Side-chain swaps in a nanobody against a bacterial transthyretin-like protein

Our target is a bacterial protein containing a transthyretin/hydroxyisourate hydrolase domain. The site spans several strands and their neighbouring loops, and the binder is a nanobody of 120 residues.

Here is the target: MATISSHVLDAFHGCSASGIRVLCHRLSEDQKSEQVFEVKANEEGRIVEEIDFTSSGENTFELVFFSDEYFREKLGESYAGRQIVPEVVIRLVLPDPEIRYHVPVIIGPHSNTFWWSE

And here is the starting nanobody: EVQLVESGGGLVQPGGSLTLSCAASGSISKIIDMAWYRQAPGKKRELVAEILDNGFATYMDSVKGRFTISRDNAKNSVYLQMNSLRAEDTAVYYCAAEALNSPPDNILHWGQGTLVTVSS

In silico complex, binder last:
């Protein structure tokens, strides 16, 4: 089993993105997706989820961070203007089914940054 | 086994400054997060400040502008510069770290704590 973990930070407020929804799905060769997990980050903005790879060796995943939903809840009426990024999507090709992949994300209303460790 | 050793605690007058240090050693894969927690008598342990491996830092509201967390990745060390100290900052301060090989059900390694007392 591999592990996907993340730590989501809100750069606009300078805090953890507590409760942000995070979805992971696996992609097949025909670009169809299968949901692997959907969770809310804890109070510290963290997720830790075990994942199985398919027997066919499909190892392409997407992490989806619902950043627009998070900021709308946090900012309410102060969150104005047109938003063109409803979620941050990170596509991963994971070569080893037995290790932990840590993918932290820093989100803002108009920018984001991610990196990874293995 | 990862081990964390804090230093720099002590007695200081209100308005004073103190620097806490913490070094990680042992069988370490990559240290991804480092943090300072504190626990005052009769209260639950609370996160004071946290710094990610890329240097991004967050703080609890009551210490923003007074405390600065920093880290030295080459030394696997984290620091807490505490300025404008107040009596309410009196607590045992704990260093915490997450390593990439930390188990999912126990992700934080903890130091033994260092006492900070702010009184005249």
């Amino acid at each position: 089993m591999a592990t996907i973990s993340s730590h989501v930070l809100d750069a606009f407020h300078g805090c953890s993105a507590s409760g942000i929804r995070v979805l992971c799905h696996r992609l097949s060769e025909d670009q169809k997706s299968e949901q692997v997990f959907e969770v809310k980050a804890n109070e510290e903005g963290r997720i830790v989820e075990e994942i199985d790879f398919t027997s066919s060796g499909e190892n392409t995943f997407e992490l989806v961070f619902f950043s627009d939903e998070y900021f709308r809840e946090k900012l309410g009426e102060s969150y104005a203007g047109r938003q063109i990024v409803p979620e941050v999507v990170i596509r991963l090709v994971l070569p080893d089914p037995e290790i932990r992949y840590h993918v932290p994300v820093i989100i803002g209303p108009h920018s984001n940054t991610f990196w990874w460790s293995e | 086994e990862v081990q964390l050793v804090e230093s720099g605690g002590g007695l200081v007058q209100p308005g004073g400054s103190l620097t806490l240090s913490c070094a990680a050693s042992g069988s370490i894969s990559k240290i991804i997060d480092m943090a300072w927690y504190r626990q005052a008598p009769g209260k639950k342990r609370e996160l004071v400040a946290e710094i990610l491996d890329n240097g991004f830092a967050t703080y609890m509201d009551s210490v923003k502008g007074r405390f600065t967390i920093s880290r030295d990745n080459a030394k696997n060390s984290v620091y807490l510069q505490m300025n404008s100290l107040r009596a309410e900052d009196t607590a045992v301060y704990y260093c915490a770290a997450e390593a990439l090989n930390s188990p999912p059900d126990n992700i934080l390694h903890w130091g033994q704590g260092t006492l900070v007392t702010v009184s005249s």

Every structure and outcome here is computed, and none has been tested by experiment. Numbering runs sequentially along each chain, without an antibody scheme. Each round makes one or two swaps in the working design, the best nanobody so far, within its binding loops CDR1, CDR2 and CDR3.

We begin with p.Asp53Glu/p.Glu98Arg, which in prediction looks like a far worse binder than the start. Beforehand, binder Asp53 in CDR2 hydrogen-bonds to target Trp115, and binder Glu98 in CDR3 forms salt bridges with target Arg46 and Arg100. The variant cannot be placed reliably. An arginine facing two arginines suggests repulsion, though this round cannot separate the swaps.

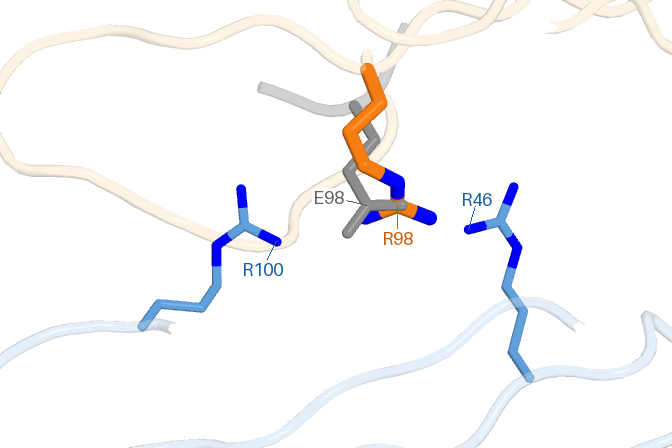
The p.Glu98Arg swap, with the old side chain gray, the new one orange, and target Arg46 and Arg100 blue. Only one of the repeated predictions is pictured each time, with dashes for its possible hydrogen bonds; the text counts only contacts that most of the models share.

Round two builds p.Glu50Leu/p.Leu100Glu from the start, and it is the weaker predicted binder, with an uncertain position. Binder Glu50 in CDR2 had paired with target Arg46, while binder Leu100 in CDR3 lay against target Ser117 and Glu118. Removing a salt bridge could hurt, as could bringing two acids together.

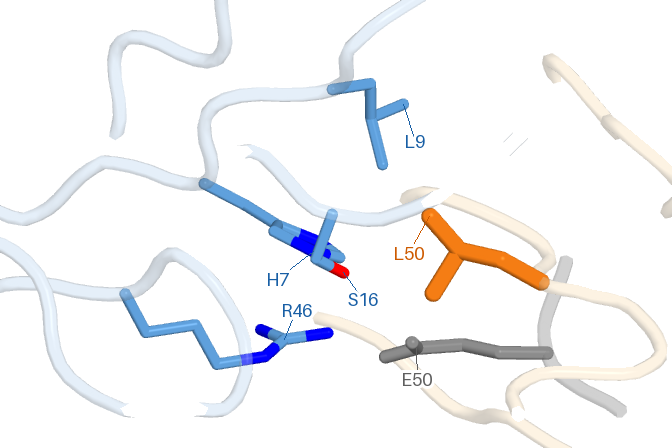
The p.Glu50Leu swap with target His7, Leu9, Ser16 and Arg46.

For p.Pro104Met, in round three, predicted affinity falls sharply. Binder Pro104 in CDR3 only grazes target Val48, and the variant has no dependable placement, so contacts explain little. Proline restricts the backbone and may hold this loop in shape.

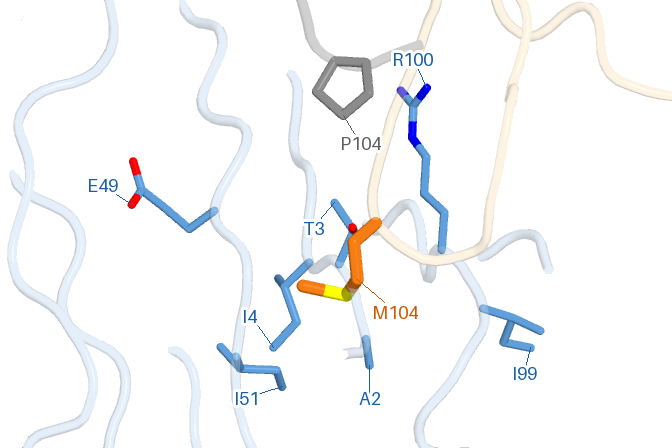
The p.Pro104Met swap, laid onto the earlier pose, near target Thr3, Glu49 and Arg100.

Round four, p.Ile32Ser/p.Asn54Phe, is modelled as a much worse binder than the working design. Binder Ile32 in CDR1 had rested on target His102, and binder Asn54 in CDR2 on target Trp115. No clear arrangement emerges afterwards. Serine gives up nonpolar surface, and phenylalanine may be too bulky beside the tryptophan.

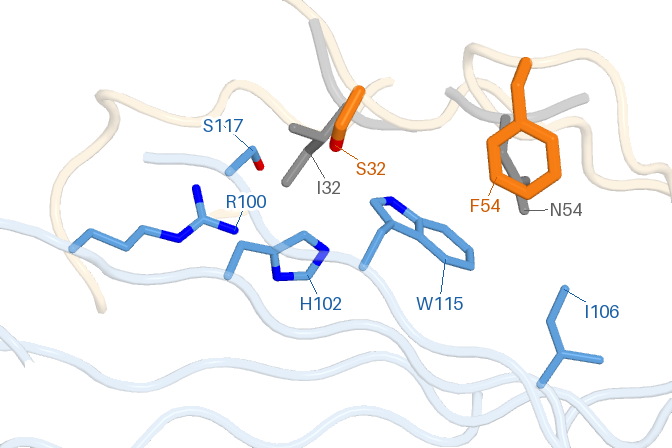
The p.Ile32Ser/p.Asn54Phe swaps with target His102, Ile106 and Trp115.

Round five, p.Ile32Ser/p.Asn54Leu, also looks far worse in prediction. The same contacts with target His102 and Trp115 are at stake, and again the complex is unresolved. The shared serine is a suspect, but both rounds also replace binder Asn54, so either position could be responsible.

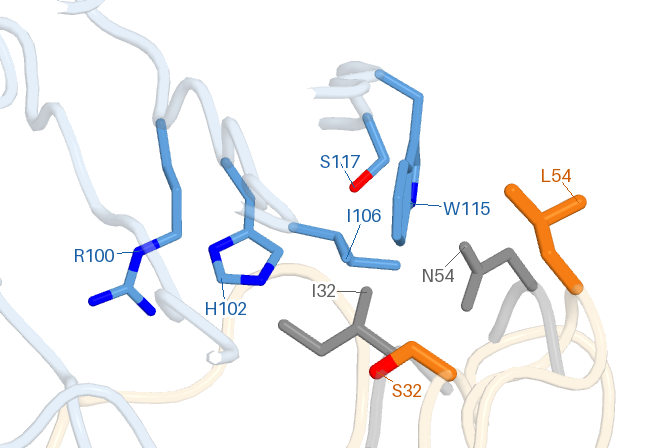
The p.Ile32Ser/p.Asn54Leu swaps with target His102, Ile106 and Trp115.

Round six builds p.Asp53Glu/p.Ile107Leu, and it is the stronger predicted binder. Binder Glu53 keeps the hydrogen bond to target Trp115 and adds one to Ser117, plausibly through its longer reach, while binder Lys30 loses its bond to that serine. In CDR3, binder Leu107 brushes target Val48 and Arg100, where isoleucine had no lasting contact. Either swap may help, and both carry forward.

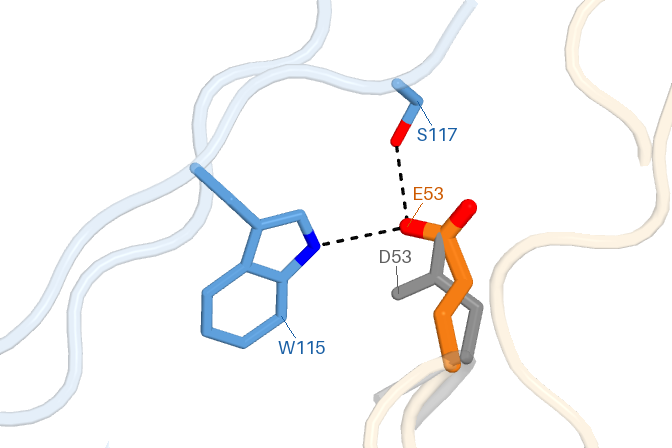
The p.Asp53Glu swap with target Trp115 and Ser117.

With p.Asn54Asp/p.Phe56Met, in round seven, expected affinity drops far below the new working design, and no trustworthy pose remains. Binder Phe56 in CDR2 had covered target Leu9, Ala11 and Ile106, a nonpolar patch that flexible methionine may fill less well. Aspartate at binder position 54 also puts a charge where a neutral amide met target Trp115.

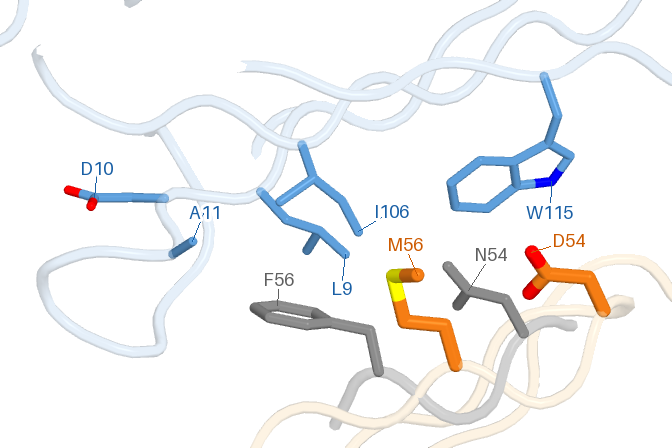
The p.Asn54Asp/p.Phe56Met swaps with target Leu9, Ala11, Ile106 and Trp115.

Round eight, p.Lys30Asn/p.Asn54Ala, is computed to be a worse binder. Binder Lys30 in CDR1 lightly touched target Ser117 and Glu118, whereas the shorter asparagine makes no steady contact. Binder Ala54 still meets target Trp115. The cost may lie in less packing surface, or in losing a positive charge near target Glu118.

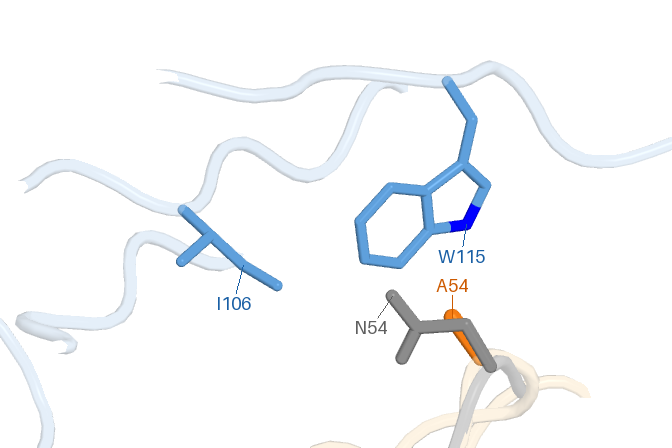
The p.Asn54Ala swap with target Ile106 and Trp115.

Round nine, p.Glu50Asp/p.Asn54Asp, looks like a far worse binder in prediction and cannot be positioned with confidence. Shortening binder Glu50 may pull its acid away from target Arg46. Binder Asp54 again replaces a neutral neighbour of target Trp115, and burying a charge is costly, though neither swap is tested alone.

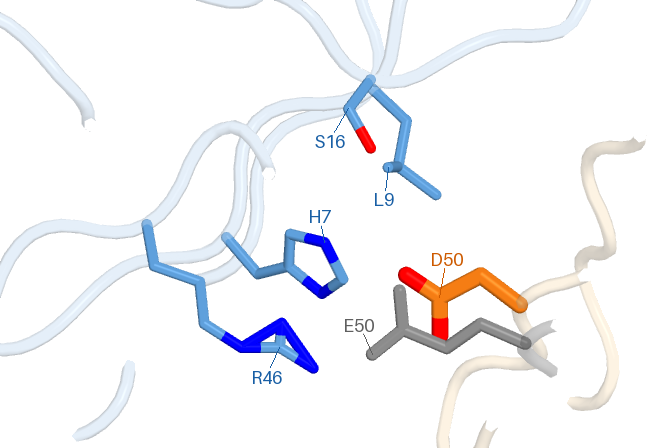
The p.Glu50Asp swap with target His7, Leu9, Ser16 and Arg46.

Round ten makes p.Asp33Thr, and the result is the stronger predicted binder. Binder Asp33 in CDR1 had a hydrogen bond to target His7 and a salt bridge to Arg46, while threonine only skims both. Binder Glu50 also loses its bridge to target Arg46, but gains a hydrogen bond to Ser16. In the binder's framework, Tyr37 picks up a bond to target Glu44, and Lys64 one to the backbone of target His13. A small neutral residue seems to let the interface settle differently, and we keep it.

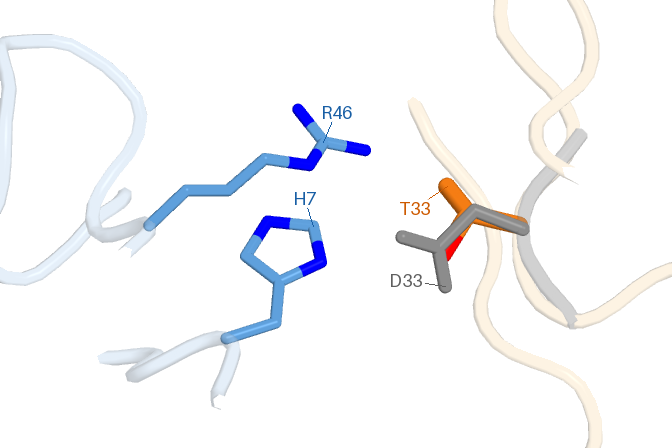
The p.Asp33Thr swap with target His7 and Arg46.

For p.Glu98Arg alone, in round eleven, predicted affinity falls steeply and the pose becomes unreliable. Binder Glu98 had bridged target Arg46 and Arg100. This time the loss belongs to one swap, most likely because attraction turns into repulsion, perhaps with crowding too.

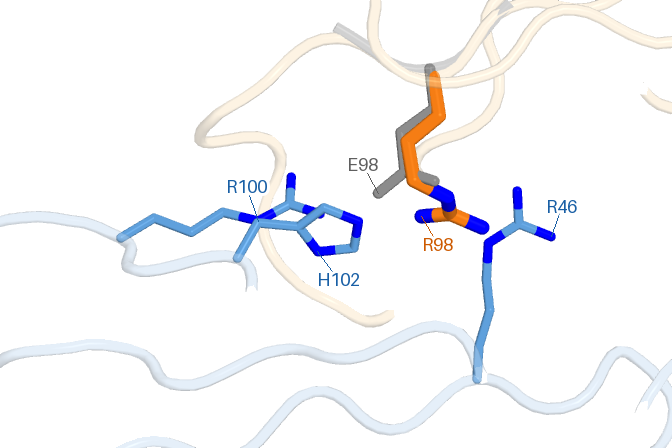
The p.Glu98Arg swap, laid onto the earlier pose, with target Arg46, Arg100 and His102.

Round twelve, p.Phe56Val, is modelled as a far worse binder, with no convincing fit. Valine is nonpolar, but probably too short to span target Leu9, Ala11 and Ile106 as the ring did. Being hydrophobic is apparently not enough here.

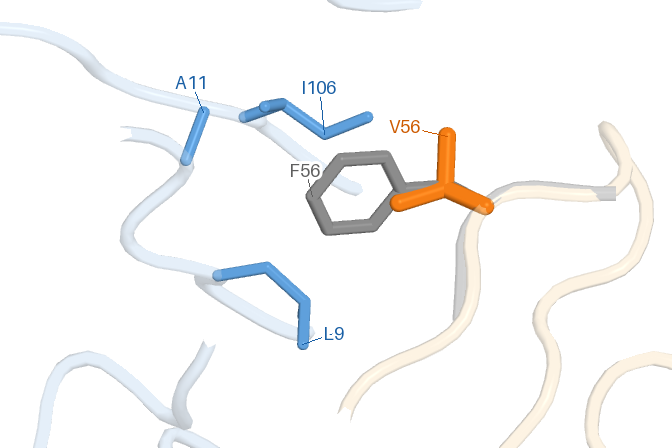
The p.Phe56Val swap, laid onto the earlier pose, with target Leu9, Ala11 and Ile106.

Round thirteen, p.Glu53Asp/p.Glu98Asp, looks worse than the working design in prediction. Binder Asp53 retains hydrogen bonds to target Trp115 and Ser117 but no longer packs against the tryptophan, and binder Lys30 loses a bond to the backbone of target Glu118. Binder Asp98 keeps both salt bridges, which tentatively points to the shorter side chain at 53.

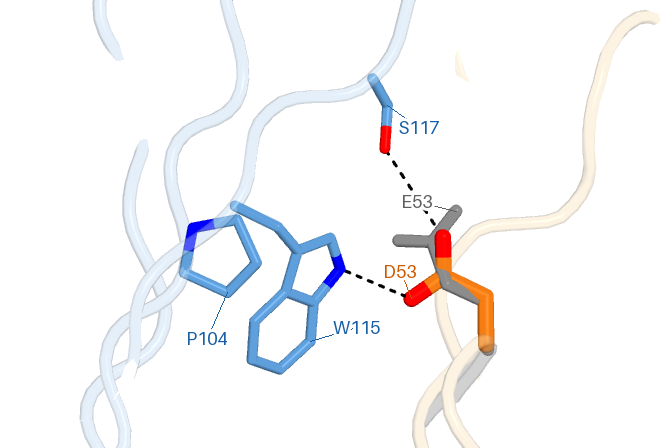
The p.Glu53Asp swap with target Pro104, Trp115 and Ser117.

Round fourteen builds p.Leu100Val, and it is the weaker predicted binder. Binder Leu100 lay against target Ser117 and Glu118, but valine reaches only Glu118, and binder Lys30 again loses its bond to that residue's backbone. Leucine's extra length seems to help hold this end of the target chain.

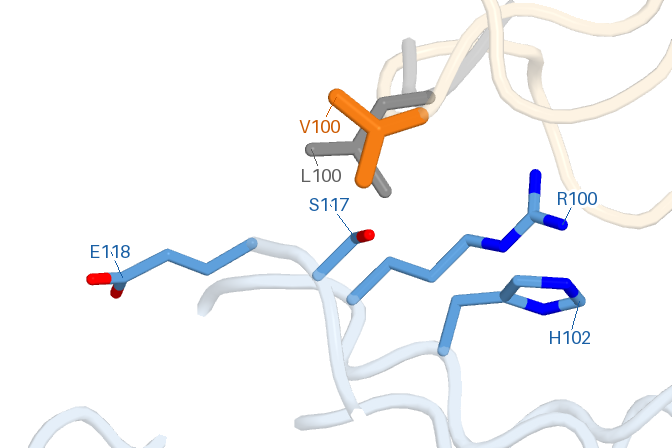
The p.Leu100Val swap with target Arg100, His102, Ser117 and Glu118.

With p.Glu50Arg/p.Leu52Tyr, in round fifteen, computed affinity plunges and the placement is uncertain. Binder Glu50 had hydrogen-bonded to target His7 and Ser16, and binder Leu52 in CDR2 sat against target Leu9 and Trp115. The arginine may be repelled by target Arg46, and tyrosine may overfill the leucine's space.

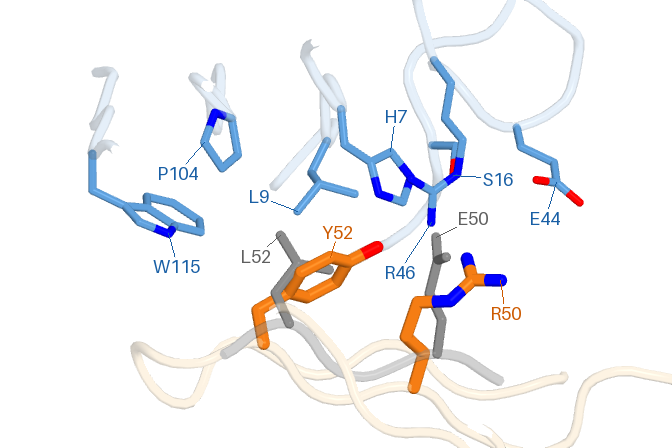
The p.Glu50Arg/p.Leu52Tyr swaps with target His7, Leu9, Ser16, Arg46 and Trp115.

Round sixteen, p.Glu53Ile/p.Ala99Tyr, is predicted to bind far worse, and yields no reliable complex. Isoleucine cannot make the side-chain hydrogen bonds that binder Glu53 offered target Trp115 and Ser117. Binder Ala99 in CDR3 had a backbone hydrogen bond to target Arg100, a close approach that a large ring could disturb.

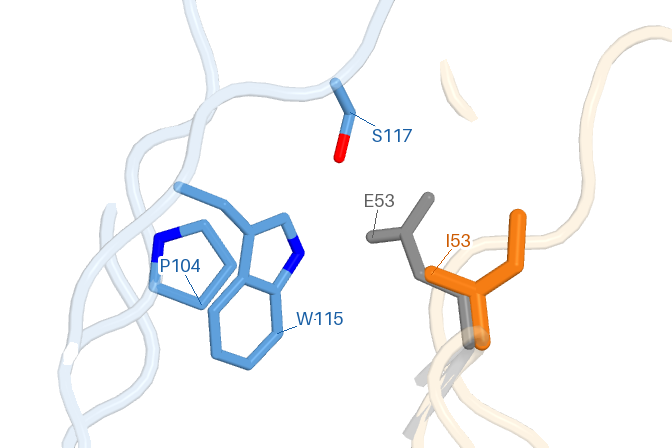
The p.Glu53Ile swap, laid onto the earlier pose, with target Pro104, Trp115 and Ser117.

Round seventeen, p.Ile32Leu/p.Glu98Asp, looks like a better binder in prediction. Binder Leu32 still rests on target His102, and binder Asp98 still bridges target Arg46 and Arg100. Nearby, binder Thr33 now packs against target His7 and hydrogen-bonds to it. Binder Lys30 moves its bond from the backbone of target Glu118 to Ser117, which binder Glu53 releases. A subtle reseating may explain the gain, with neither swap isolated, and both carry forward.

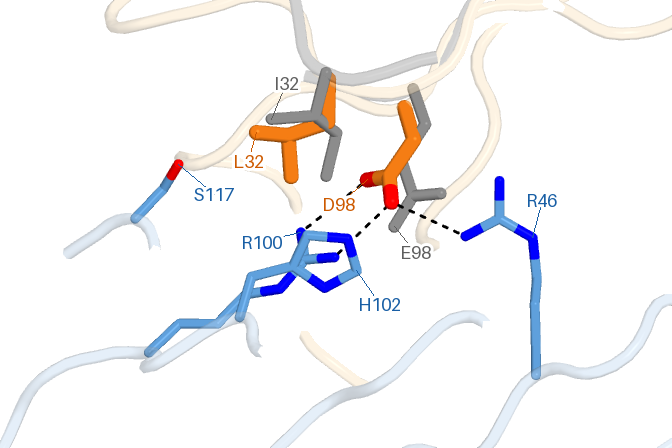
The p.Ile32Leu/p.Glu98Asp swaps with target Arg46, Arg100, His102 and Ser117.

Round eighteen builds p.Lys30Leu/p.Thr58Val on that design, and it is the weaker predicted binder. Binder Leu30 only grazes target Ser117, where lysine both packed and hydrogen-bonded. In CDR2, binder Val58 keeps threonine's contacts with target Leu9, Gly14 and Cys15. Losing lysine is the more visible cost, though threonine's hydroxyl may matter too.

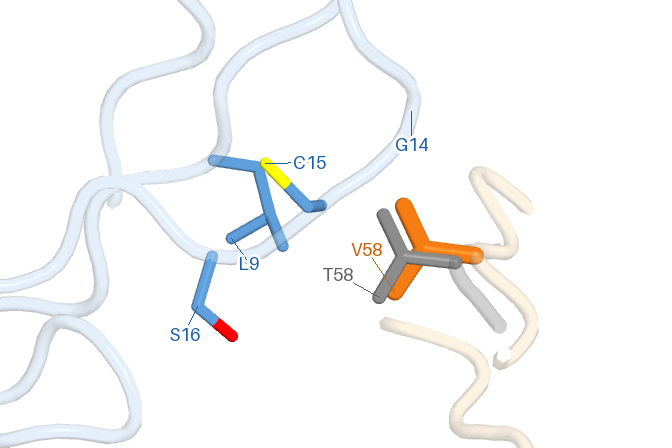
The p.Thr58Val swap with target Leu9, Gly14, Cys15 and Ser16.

The best design overall is therefore the one from round seventeen. It carries p.Ile32Leu/p.Asp33Thr/p.Asp53Glu/p.Glu98Asp/p.Ile107Leu and is predicted to be a far better binder than the start.

Here is its sequence: EVQLVESGGGLVQPGGSLTLSCAASGSISKILTMAWYRQAPGKKRELVAEILENGFATYMDSVKGRFTISRDNAKNSVYLQMNSLRAEDTAVYYCAADALNSPPDNLLHWGQGTLVTVSS

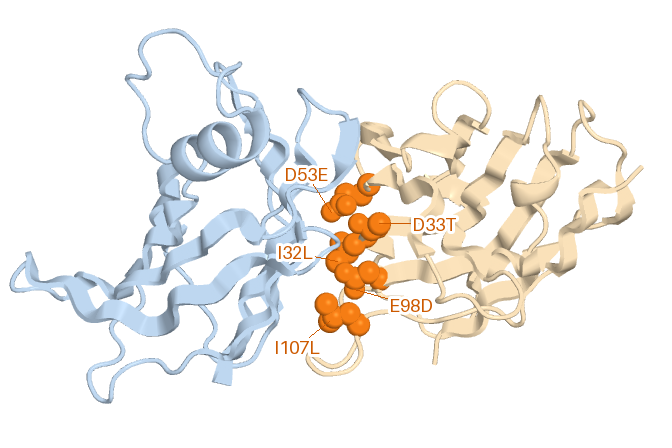
The whole final complex, with the target pale blue, the binder pale orange, and side chains that differ from the start as orange spheres.

So what does this target want? The predictions favor an acid at binder position 98, facing target Arg46 and Arg100, with aspartate doing well alongside binder Leu32 on target His102. They favor nonpolar cover for the patch around target Leu9, supplied by the ring of binder Phe56 with Leu52 and Thr58 beside it. Near target His7, they prefer neutral threonine to aspartate at binder position 33, with Glu50 retained, so more salt bridges are not always better.

Around target Trp115, Ser117 and Glu118, the favored binder has side chains with reach: Glu53 and Lys30 for hydrogen bonds and Leu100 for packing, together with neutral Asn54. Binder Pro104 and Leu107 complete the interface against target Glu50 and Val48, respectively.

The clearest things to avoid in the binder, each tested alone, are arginine at 98, valine at 56 or 100, and methionine at 104. Paired swaps also argue, less directly, against replacing Lys30, Glu50 or Asn54, putting serine at 32 or isoleucine at 53, and adding bulky rings at 52 or 99.